Substitutions in a minibinder against a DUF2513 domain-containing protein

Target, a DUF2513 domain-containing protein from Comamonadaceae: MKRDMDLIRDILFWMEEHEADFPKIPEKSEREIGYHCYLLADAGLIEAAKSTPFEETIPQAIPISLTSRGHDFIDSARSKTVWSTVKSKVATTTGGVSIAIMTELLKEELKRRLGLSGS

Starting minibinder, 92 residues: QLWEEILQSLKKLSPKIQELFKDLRIKYEQGKGEEEIEEVKKEILEAVEEEGENKEEVKKEVLKLIKYFSFYFQYPNYREAEKKEEELEKQQ

A model of the two together, with the target as the first chain:
């Protein structure tokens, strides 16, 4: 299953607004959401409980809470303009990056817009 | 295995909260609508606010259990996979 960075962002925003329940993301399956929660936990952005069904090959998780790094990612990804800029840069350069690299790129773009980097 | 973890966690909660989770289970099993499900969730959270010194610890556990219920009862494929695993374990 291919990583969907928009889904990662949607899950994190959902968790920021909801203390309970499993994420409800339009047009996304339980399997897709569970996989991306597994990826978010693996990257240290959330705490999660493993929920991979018996005989399923795609790892899945139930999100429990945001970590400090998860909150930092949300803050860096909140602007649609920053998000779209970094996504476009990634698409034209490599076609994809890890969550860790995406986090770094978002922080750099935010700093650039605030006048803190790139001197 | 998720359902066993749910049951063990429930045993640690007050009898009032346990009965509310039993009501939540029954409503999910009966296919009740979103409004009825959300009403029981609100009742559970209100019962947590009546807890004494352990309120914050109880709230954390209750929120986790509500997430587990939401996942477990809204996605029958997971429940079917869990039952299949249990049947294979009985054969051993």
């Amino acid at each position: 299953m291919k990583r969907d960075m928009d889904l990662i962002r949607d899950i994190l925003f959902w968790m920021e607004e909801h203390e309970a329940d499993f994420p409800k993301i339009p047009e996304k399956s339980e399997r897709e959401i569970g996989y991306h929660c597994y990826l978010l936990a693996d990257a240290g952005l959330i705490e999660a409980a493993k929920s991979t069904p018996f005989e399923e090959t795609i790892p899945q998780a139930i999100p429990i809470s945001l970590t400090s790094r998860g909150h930092d990612f949300i803050d860096s990804a909140r602007s649609k303009t920053v998000w779209s800029t970094v996504k476009s840069k990634v698409a034209t350069t490599t076609g994809g990056v890890s969550i860790a690299i995406m986090t770094e790129l978002l922080k750099e773009e935010l700093k650039r817009r605030l006048g803190l980097s790139g001197s | 295995q998720l359902w066993e973890e749910i049951l063990q966690s429930l045993k640690k909660l007050s009898p009032k909260i346990q009965e509310l989770f039993k009501d939540l289970r029954i409503k999910y099993e009966q296919g009740k609508g979103e409004e009825e499900i959300e009403e029981v969730k609100k009742e559970i959270l209100e019962a947590v606010e009546e807890e004494g010194e352990n309120k914050e610890e109880v709230k954390k556990e209750v929120l986790k259990l509500i997430k587990y219920f939401s996942f477990y009862f809204q996605y029958p494929n997971y429940r079917e996979a869990e039952k299949k695993e249990e049947e294979l374990e009985k054969q051993q």

All structures and outcomes here are computed predictions, not experimental measurements.

The site combines a target loop running from E19 to K24, a largely hydrophobic strand surface around A49, I62 and I64, a helix bearing E30, and another loop carrying S51, P53 and F54. In the starting model, binder helix 4 lies against the first loop and the strands, helix 3 brings charged side chains to that same loop, and helix 5 meets target P53 and F54. Each design is made from, and compared with, the best one so far, called the reference. The starting sequence is the first reference.

1. Y68M gives a predicted loss. In the reference, binder Y68 extends from helix 4 onto target A49 and I62. Methionine is also hydrophobic, but its flexible chain may cover this strand surface less well than a flat ring. The variant has no reliable placement on the target, so its new contacts are unknown, and Y68 stays.

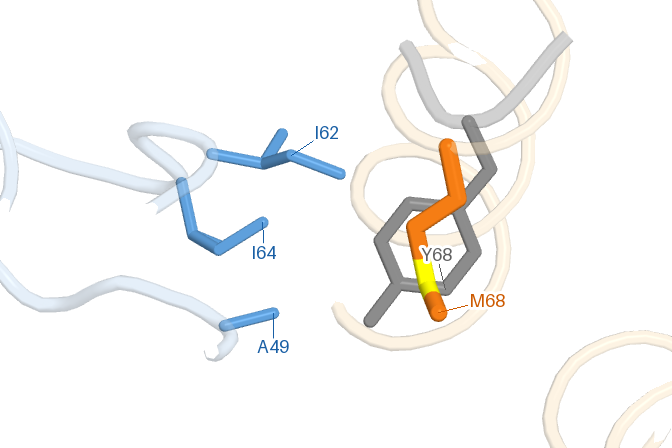
Y68M beside target A49, I62 and I64, with the old side chain in gray, the new one in orange and target residues in blue. Throughout, dashed lines are the polar contacts of just the one model drawn; only those that persist from model to model count as bonds in the text.

2. L63R/K67Y/F71Q/K84E produces a large predicted loss and is discarded. On binder helix 4, L63 rests on target E19, K67 hydrogen-bonds to the backbone of target E19 and I64, and F71 sits among target F22, E30, S51 and I62. On helix 5, K84 forms a salt bridge with target E55. The design makes two hydrophobic side chains polar, removes a lysine's backbone bonds and reverses a charge. Any of these could be responsible, and the modelled complex is too uncertain to separate them.

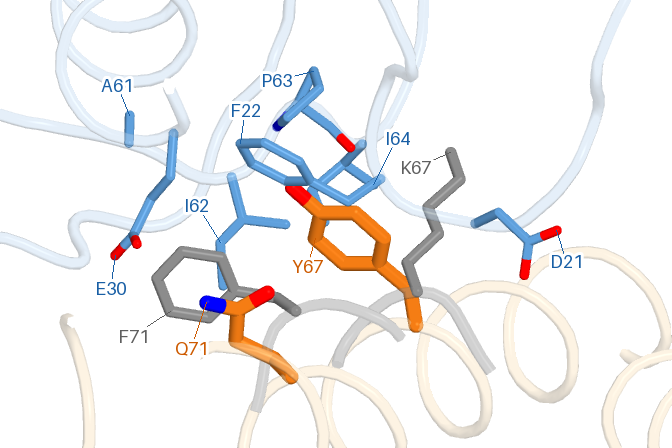
K67Y and F71Q overlaid on the reference pose, near target D21, F22, E30, I62 and I64.

3. K67S alone is enough for a large predicted loss. Besides its backbone hydrogen bonds, binder K67 lays its long side chain against target A20, D21 and I64, linking the loop and strand parts of the site. Serine can donate a hydrogen bond but is probably too short to span that gap. No dependable arrangement emerges for the variant, and K67 remains.

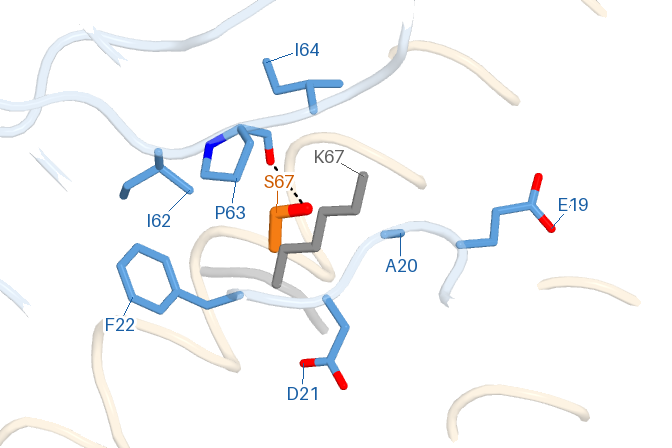
K67S with target residues E19 to F22 and I62 to I64.

4. With K84W, the predicted loss is again large. Binder K84 lies against target F54 while its amine pairs with target E55. Tryptophan could in principle stack on a phenylalanine, but it is uncharged and much wider, so lost charge or poor fit may be the cost. The model cannot settle where this variant sits, and the reference is unchanged.

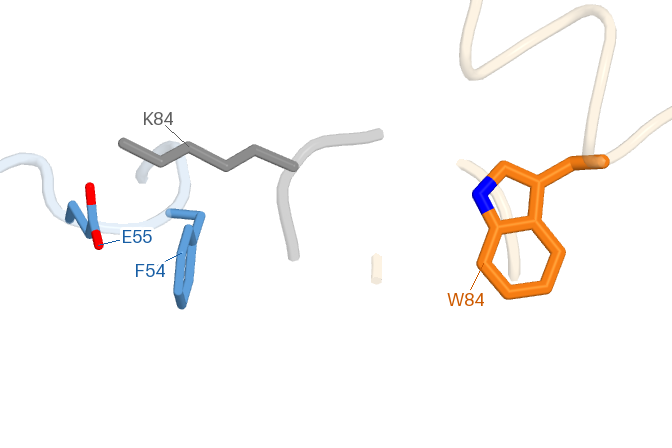
K84W superposed on the reference pose, beside target F54 and E55.

5. I66L/S70T/K84L/E85D results in a large predicted loss, with no trustworthy pose. On helix 4, binder I66 touches target A20, and S70 fits against target D21 while hydrogen-bonding to the backbone of target F22. Binder K84 and E85 both contact target F54. Three substitutions look conservative, yet threonine's extra methyl could crowd the loop and aspartate has less reach than glutamate. K84L also removes a salt bridge. None can be singled out, and none is kept.

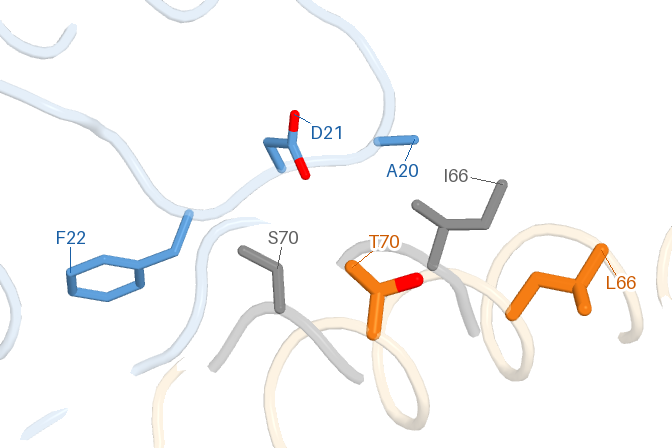
S70T and I66L next to target A20, D21 and F22.

6. A large predicted loss follows Y68K/Y78V. Binder Y68 covers target A49 and I62, while Y78, on helix 5, rests against target P53. A charge facing a hydrophobic strand is plausibly unfavorable, and valine lacks the broad aromatic face that often suits proline. The variant's contacts cannot be assigned, and both tyrosines stay.

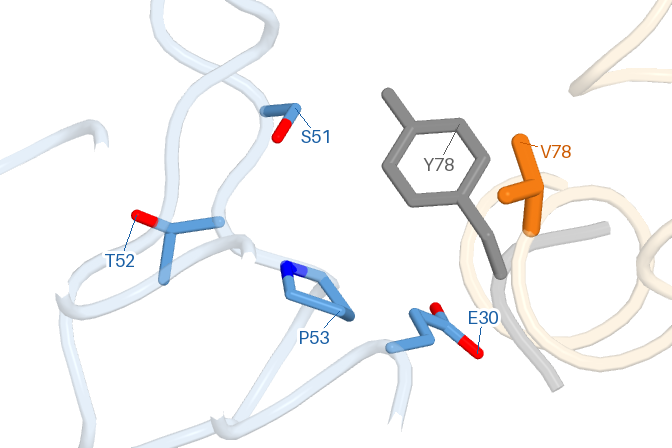
Y78V placed on the reference pose, with target E30, S51, T52 and P53.

7. Y75F/Y78M also comes out as a large predicted loss and is dropped. Binder Y75, in the loop between helices 4 and 5, contacts target F22 and E30. Phenylalanine keeps its ring but lacks the hydroxyl, while Y78M removes the ring beside target P53. As in design 6, losing that ring may matter, but a second substitution and an uncertain pose leave the question open.

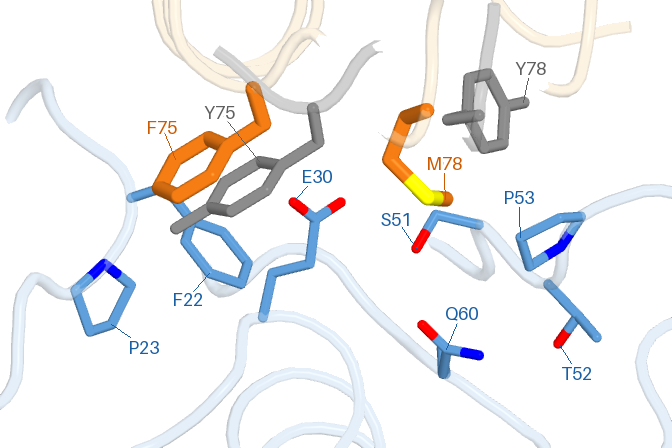
Y75F and Y78M among target residues including F22, P23, E30, S51 and P53.

8. For L2F/A81V, the outcome is a large predicted loss. Binder L2 reaches target I62 from helix 1, and A81 on helix 5 only grazes target P53 and F54. Both substitutions add bulk. The phenyl ring may fit poorly, or the β-branched valine may be a worse helix former than alanine here. No well-defined complex distinguishes these ideas, and the reference stands.

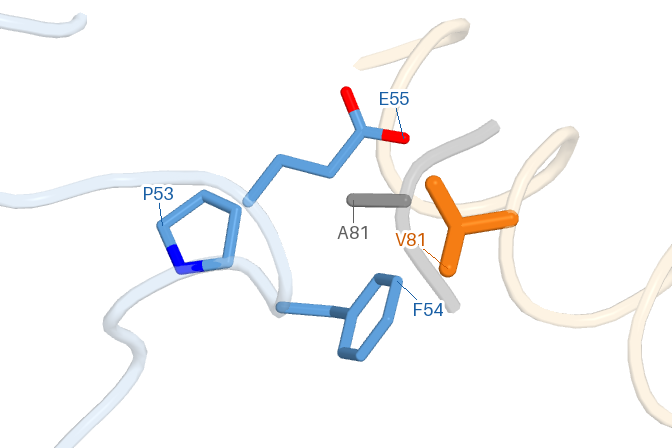
A81V facing target P53, F54 and E55.

9. K67F leads to a large predicted loss and leaves the binder's position unresolved. Phenylalanine offers plenty of hydrophobic surface, but its side chain cannot hydrogen-bond to the backbone of target E19 or I64. Taken with K67S, this suggests that the position needs both reach and a polar tip, perhaps also a positive charge near the acidic loop. K67 is retained.

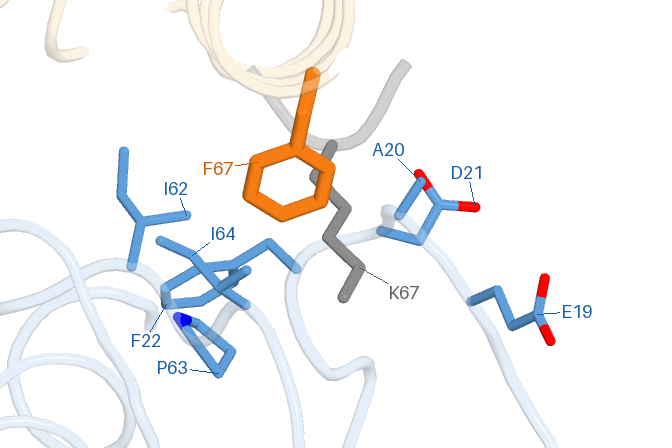
K67F with target E19, A20, D21, F22 and I62 to I64.

10. I66F/E85Q gives a predicted gain and becomes the reference. Binder F66 contacts target A20, as isoleucine does, and Q85 keeps the contact that glutamate makes with target F54. Because the partners are the same, the contacts alone do not explain the result. A larger ring may cover the small alanine better, and a neutral amide may suit an aromatic neighbor better than a carboxylate, but the two effects are not separated.

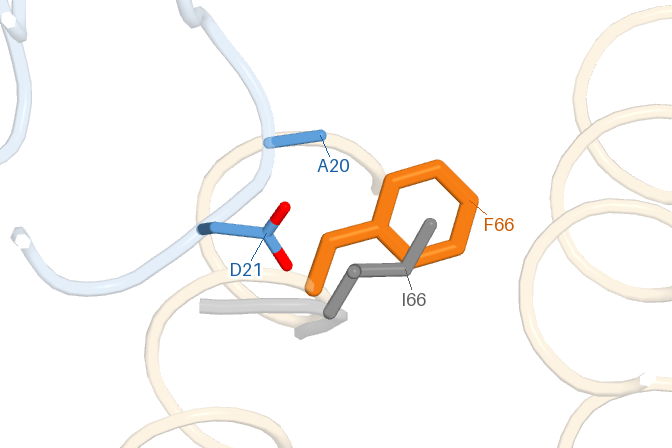
I66F beside target A20 and D21.

11. L63N/Y68V/Y75N/Q85M brings a large predicted loss against the new reference. The first three substitutions reduce the binder's nonpolar surface against target E19, against A49 and I62, and against F22 and E30, respectively. The fourth replaces the amide beside target F54. Thinner packing along helix 4 and the following loop is a reasonable guess, although the new contacts cannot be read reliably. The design is set aside.

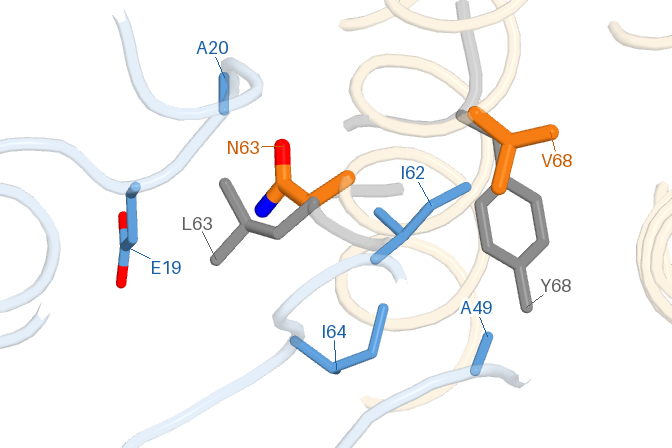
Y68V and L63N with target E19, A20, A49, I62 and I64.

12. The single substitution K41E causes a large predicted loss. In the reference, binder K41 on helix 3 forms a salt bridge with target D21 and a hydrogen bond to the backbone of target A20. Glutamate cannot take over either lysine interaction, and it adds negative charge where binder E38 already lies near target D21. Repulsion is a likely contributor, though the variant has no firm pose to confirm it. K41 stays.

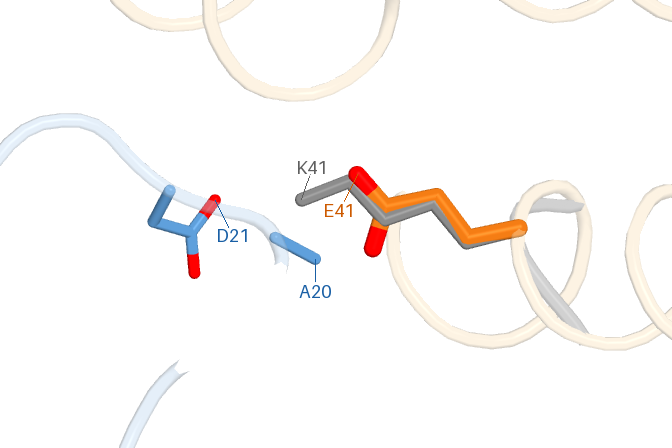
K41E overlaid on the reference pose, next to target A20 and D21.

13. F71M registers a large predicted loss and is not kept. Binder F71, on helix 4, sits against target F22, S51 and I62, where the two loops and the strand surface meet. Methionine preserves hydrophobic character, so the result suggests that shape matters too: a flexible, unbranched chain may fill this junction poorly. Where it would lie remains uncertain.

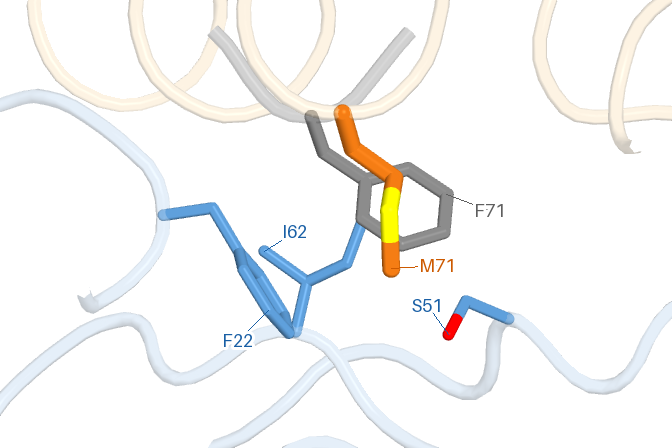
F71M among target F22, S51 and I62.

14. A81L yields a predicted gain and is carried forward. Like alanine, binder L81 makes only glancing contact with target P53 and F54, so its own contacts offer little explanation. The changes appear elsewhere. Binder S70 now also presses against target F22, binder Y75 leaves target F22 for R31 and P53, and binder Y78 loses contact with target S51. Leucine may subtly reposition helix 5, adding bulk in a form that suits a helix better than the valine of design 8, although that design also changes position 2.

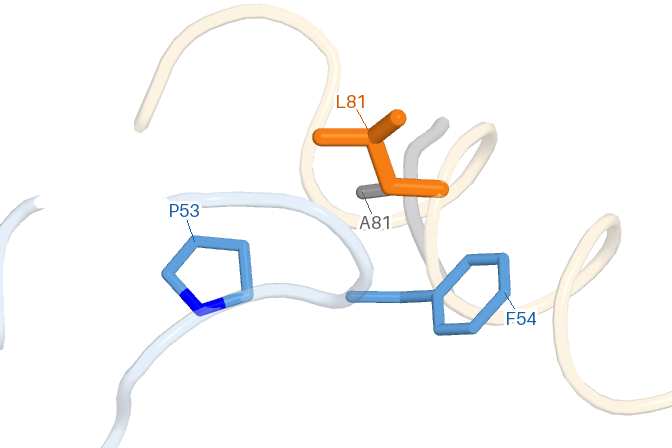
A81L facing target P53 and F54.

15. With Q1S/L7Q/Y68F/F71L comes a predicted gain, and all four substitutions enter the reference. Binder positions 1 and 7 have no persistent target contact before or after. F68 covers target A49 and I62 as tyrosine does, suggesting that the hydroxyl is dispensable. L71 keeps target F22 and I62 and trades S51 for E30, so a branched aliphatic side chain seems acceptable here, at least alongside F68. Elsewhere, binder K41 regains its hydrogen bond to the backbone of target A20, and K67 adds packing against target E19 and I62. Binder L2 lets go of target I62, and Y75 of target R31 and P53. Helix 4 may be seated better, but no single substitution can take the credit.

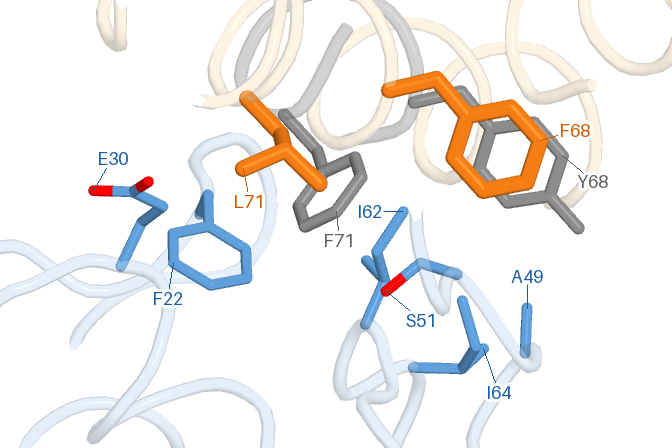
F71L and Y68F with target F22, E30, A49, S51, I62 and I64.

16. K41E/L63A/N77H/L88P shows a large predicted loss and is discarded. It repeats the charge reversal of design 12, which may be sufficient by itself. It also shortens binder L63 beside target E19, alters N77, which only brushes target E30, and puts a helix-disrupting proline where L88 meets target F54. Without a credible model of the complex, the cost of those three is unknown.

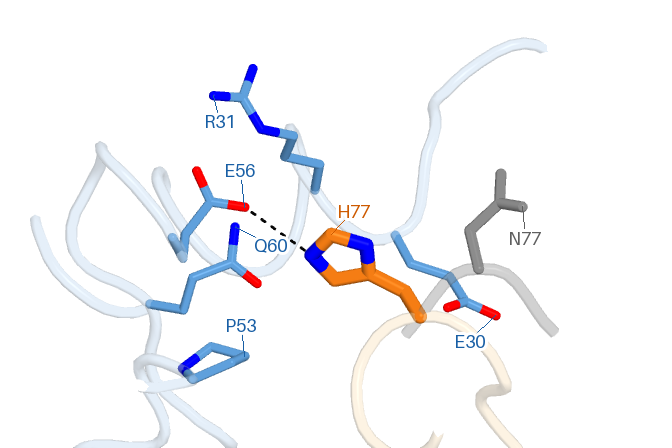
N77H near target E30, R31, P53, E56 and Q60.

17. The predicted loss from E34Q/F68L/Y78S/E82M is large. In the reference, binder E34 on helix 3 forms a salt bridge with target K24, and F68 covers target A49 and I62. Binder Y78 lies against target E30, S51 and P53 and hydrogen-bonds to the S51 backbone, while binder E82 touches target P53 and bonds to the F54 backbone. The design gives up a charge pair, two rings and probably both helix 5 hydrogen bonds, any of which could matter. Its placement is unreliable, and the reference holds.

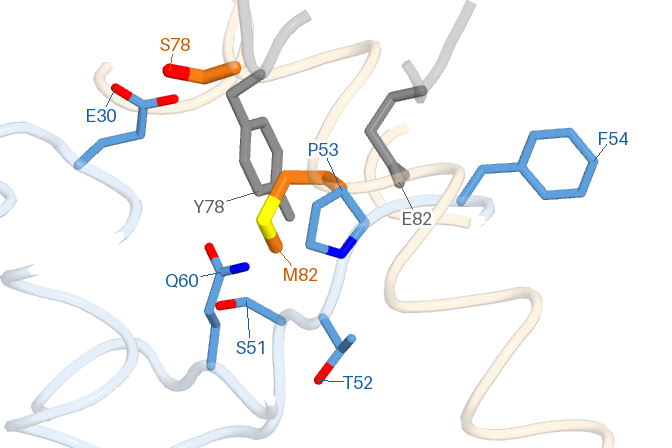
Y78S and E82M superposed on the reference pose, with target E30, S51 to F54 and Q60.

18. N77F/Q85R amounts to a large predicted loss. On helix 5, binder N77 is only marginally in contact with target E30, and Q85 lies against target F54. A large hydrophobic ring may be ill suited beside the glutamate, or a long, charged arginine may disturb packing around the phenylalanine. The prediction defines neither new contact, and both substitutions are dropped.

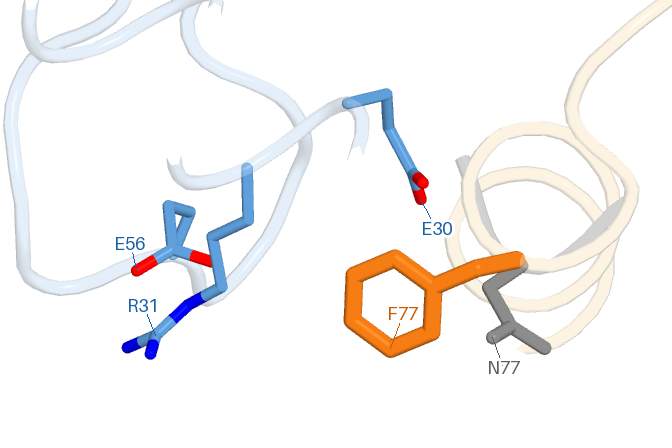
N77F beside target E30, R31 and E56.

19. L63R/F68L/L71F/L81G returns a large predicted loss, with no settled binding mode, and is not adopted. L71F restores a residue that earlier references accommodate against target F22 and I62, so the other substitutions are likelier causes. L63R replaces a nonpolar contact with target E19, and F68L removes the ring over target A49 and I62. L81G deletes a side chain that by now rests on target P53, and it may also loosen helix 5.

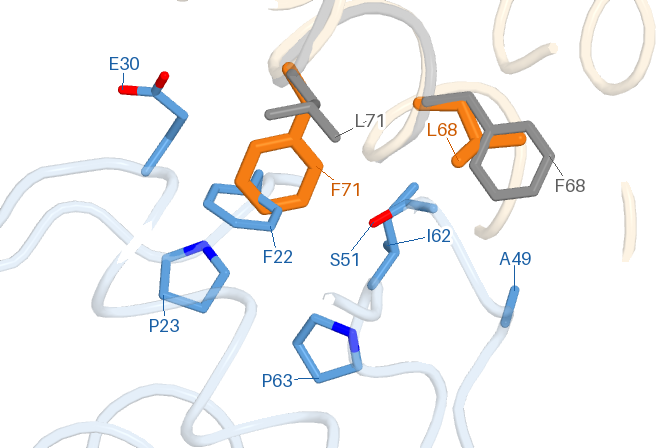
L71F and F68L placed on the reference pose, near target F22, E30, A49, S51 and I62.

The best design overall is design 15. It carries Q1S/L7Q/I66F/Y68F/F71L/A81L/E85Q, shows a large predicted gain over the start, and has a confidently modelled interface.

Final sequence: SLWEEIQQSLKKLSPKIQELFKDLRIKYEQGKGEEEIEEVKKEILEAVEEEGENKEEVKKEVLKLFKFFSLYFQYPNYRELEKKQEELEKQQ

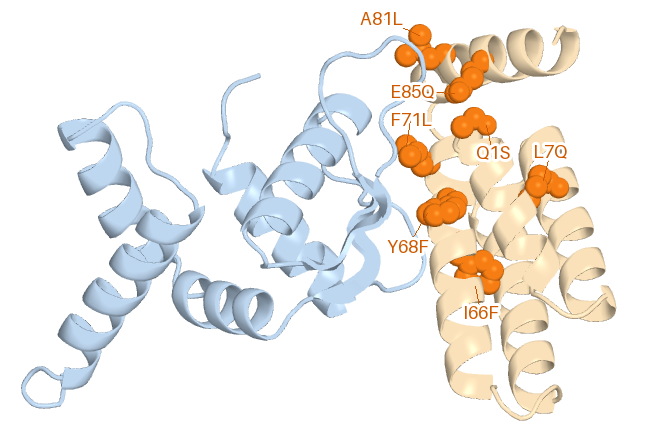
The whole final complex, with the target in pale blue, the binder in pale orange and side chains that differ from the start as orange spheres.

Against this target, the predictions favor a binder that combines polar anchors with closely fitted hydrophobic side chains. Two lysines have the clearest support. Binder K41 pairs with target D21 and bonds to the backbone of target A20, while K67 lies between the acidic loop and the strand, bonding in the final model to the backbone of target P63 and I64. Binder E34 pairs with target K24, and the small S70 bonds to the backbone of target F22, though neither is tested alone.

On the hydrophobic face of helix 4, the favored side chains are an aromatic ring at 68, over target A49 and I62, and leucine or phenylalanine at 71, against target F22 and I62. Phenylalanine at 66 covers target A20, with its predicted benefit seen only together with E85Q. Further along, the best model keeps binder Y75 against target F22 and E30, gathers Y78, L81 and E82 around target P53, and surrounds target F54 with K84, Q85 and L88. In this stretch, single substitutions support leucine over alanine at 81 and lysine over tryptophan at 84.

The predictions also argue against an acid at binder position 41, a short or aromatic residue at 67, and methionine at 68 or 71. Every design that removes the ring at 78 or puts proline or glycine into helix 5 shows a predicted loss as well, but those cautions are less certain because the substitutions always come with others.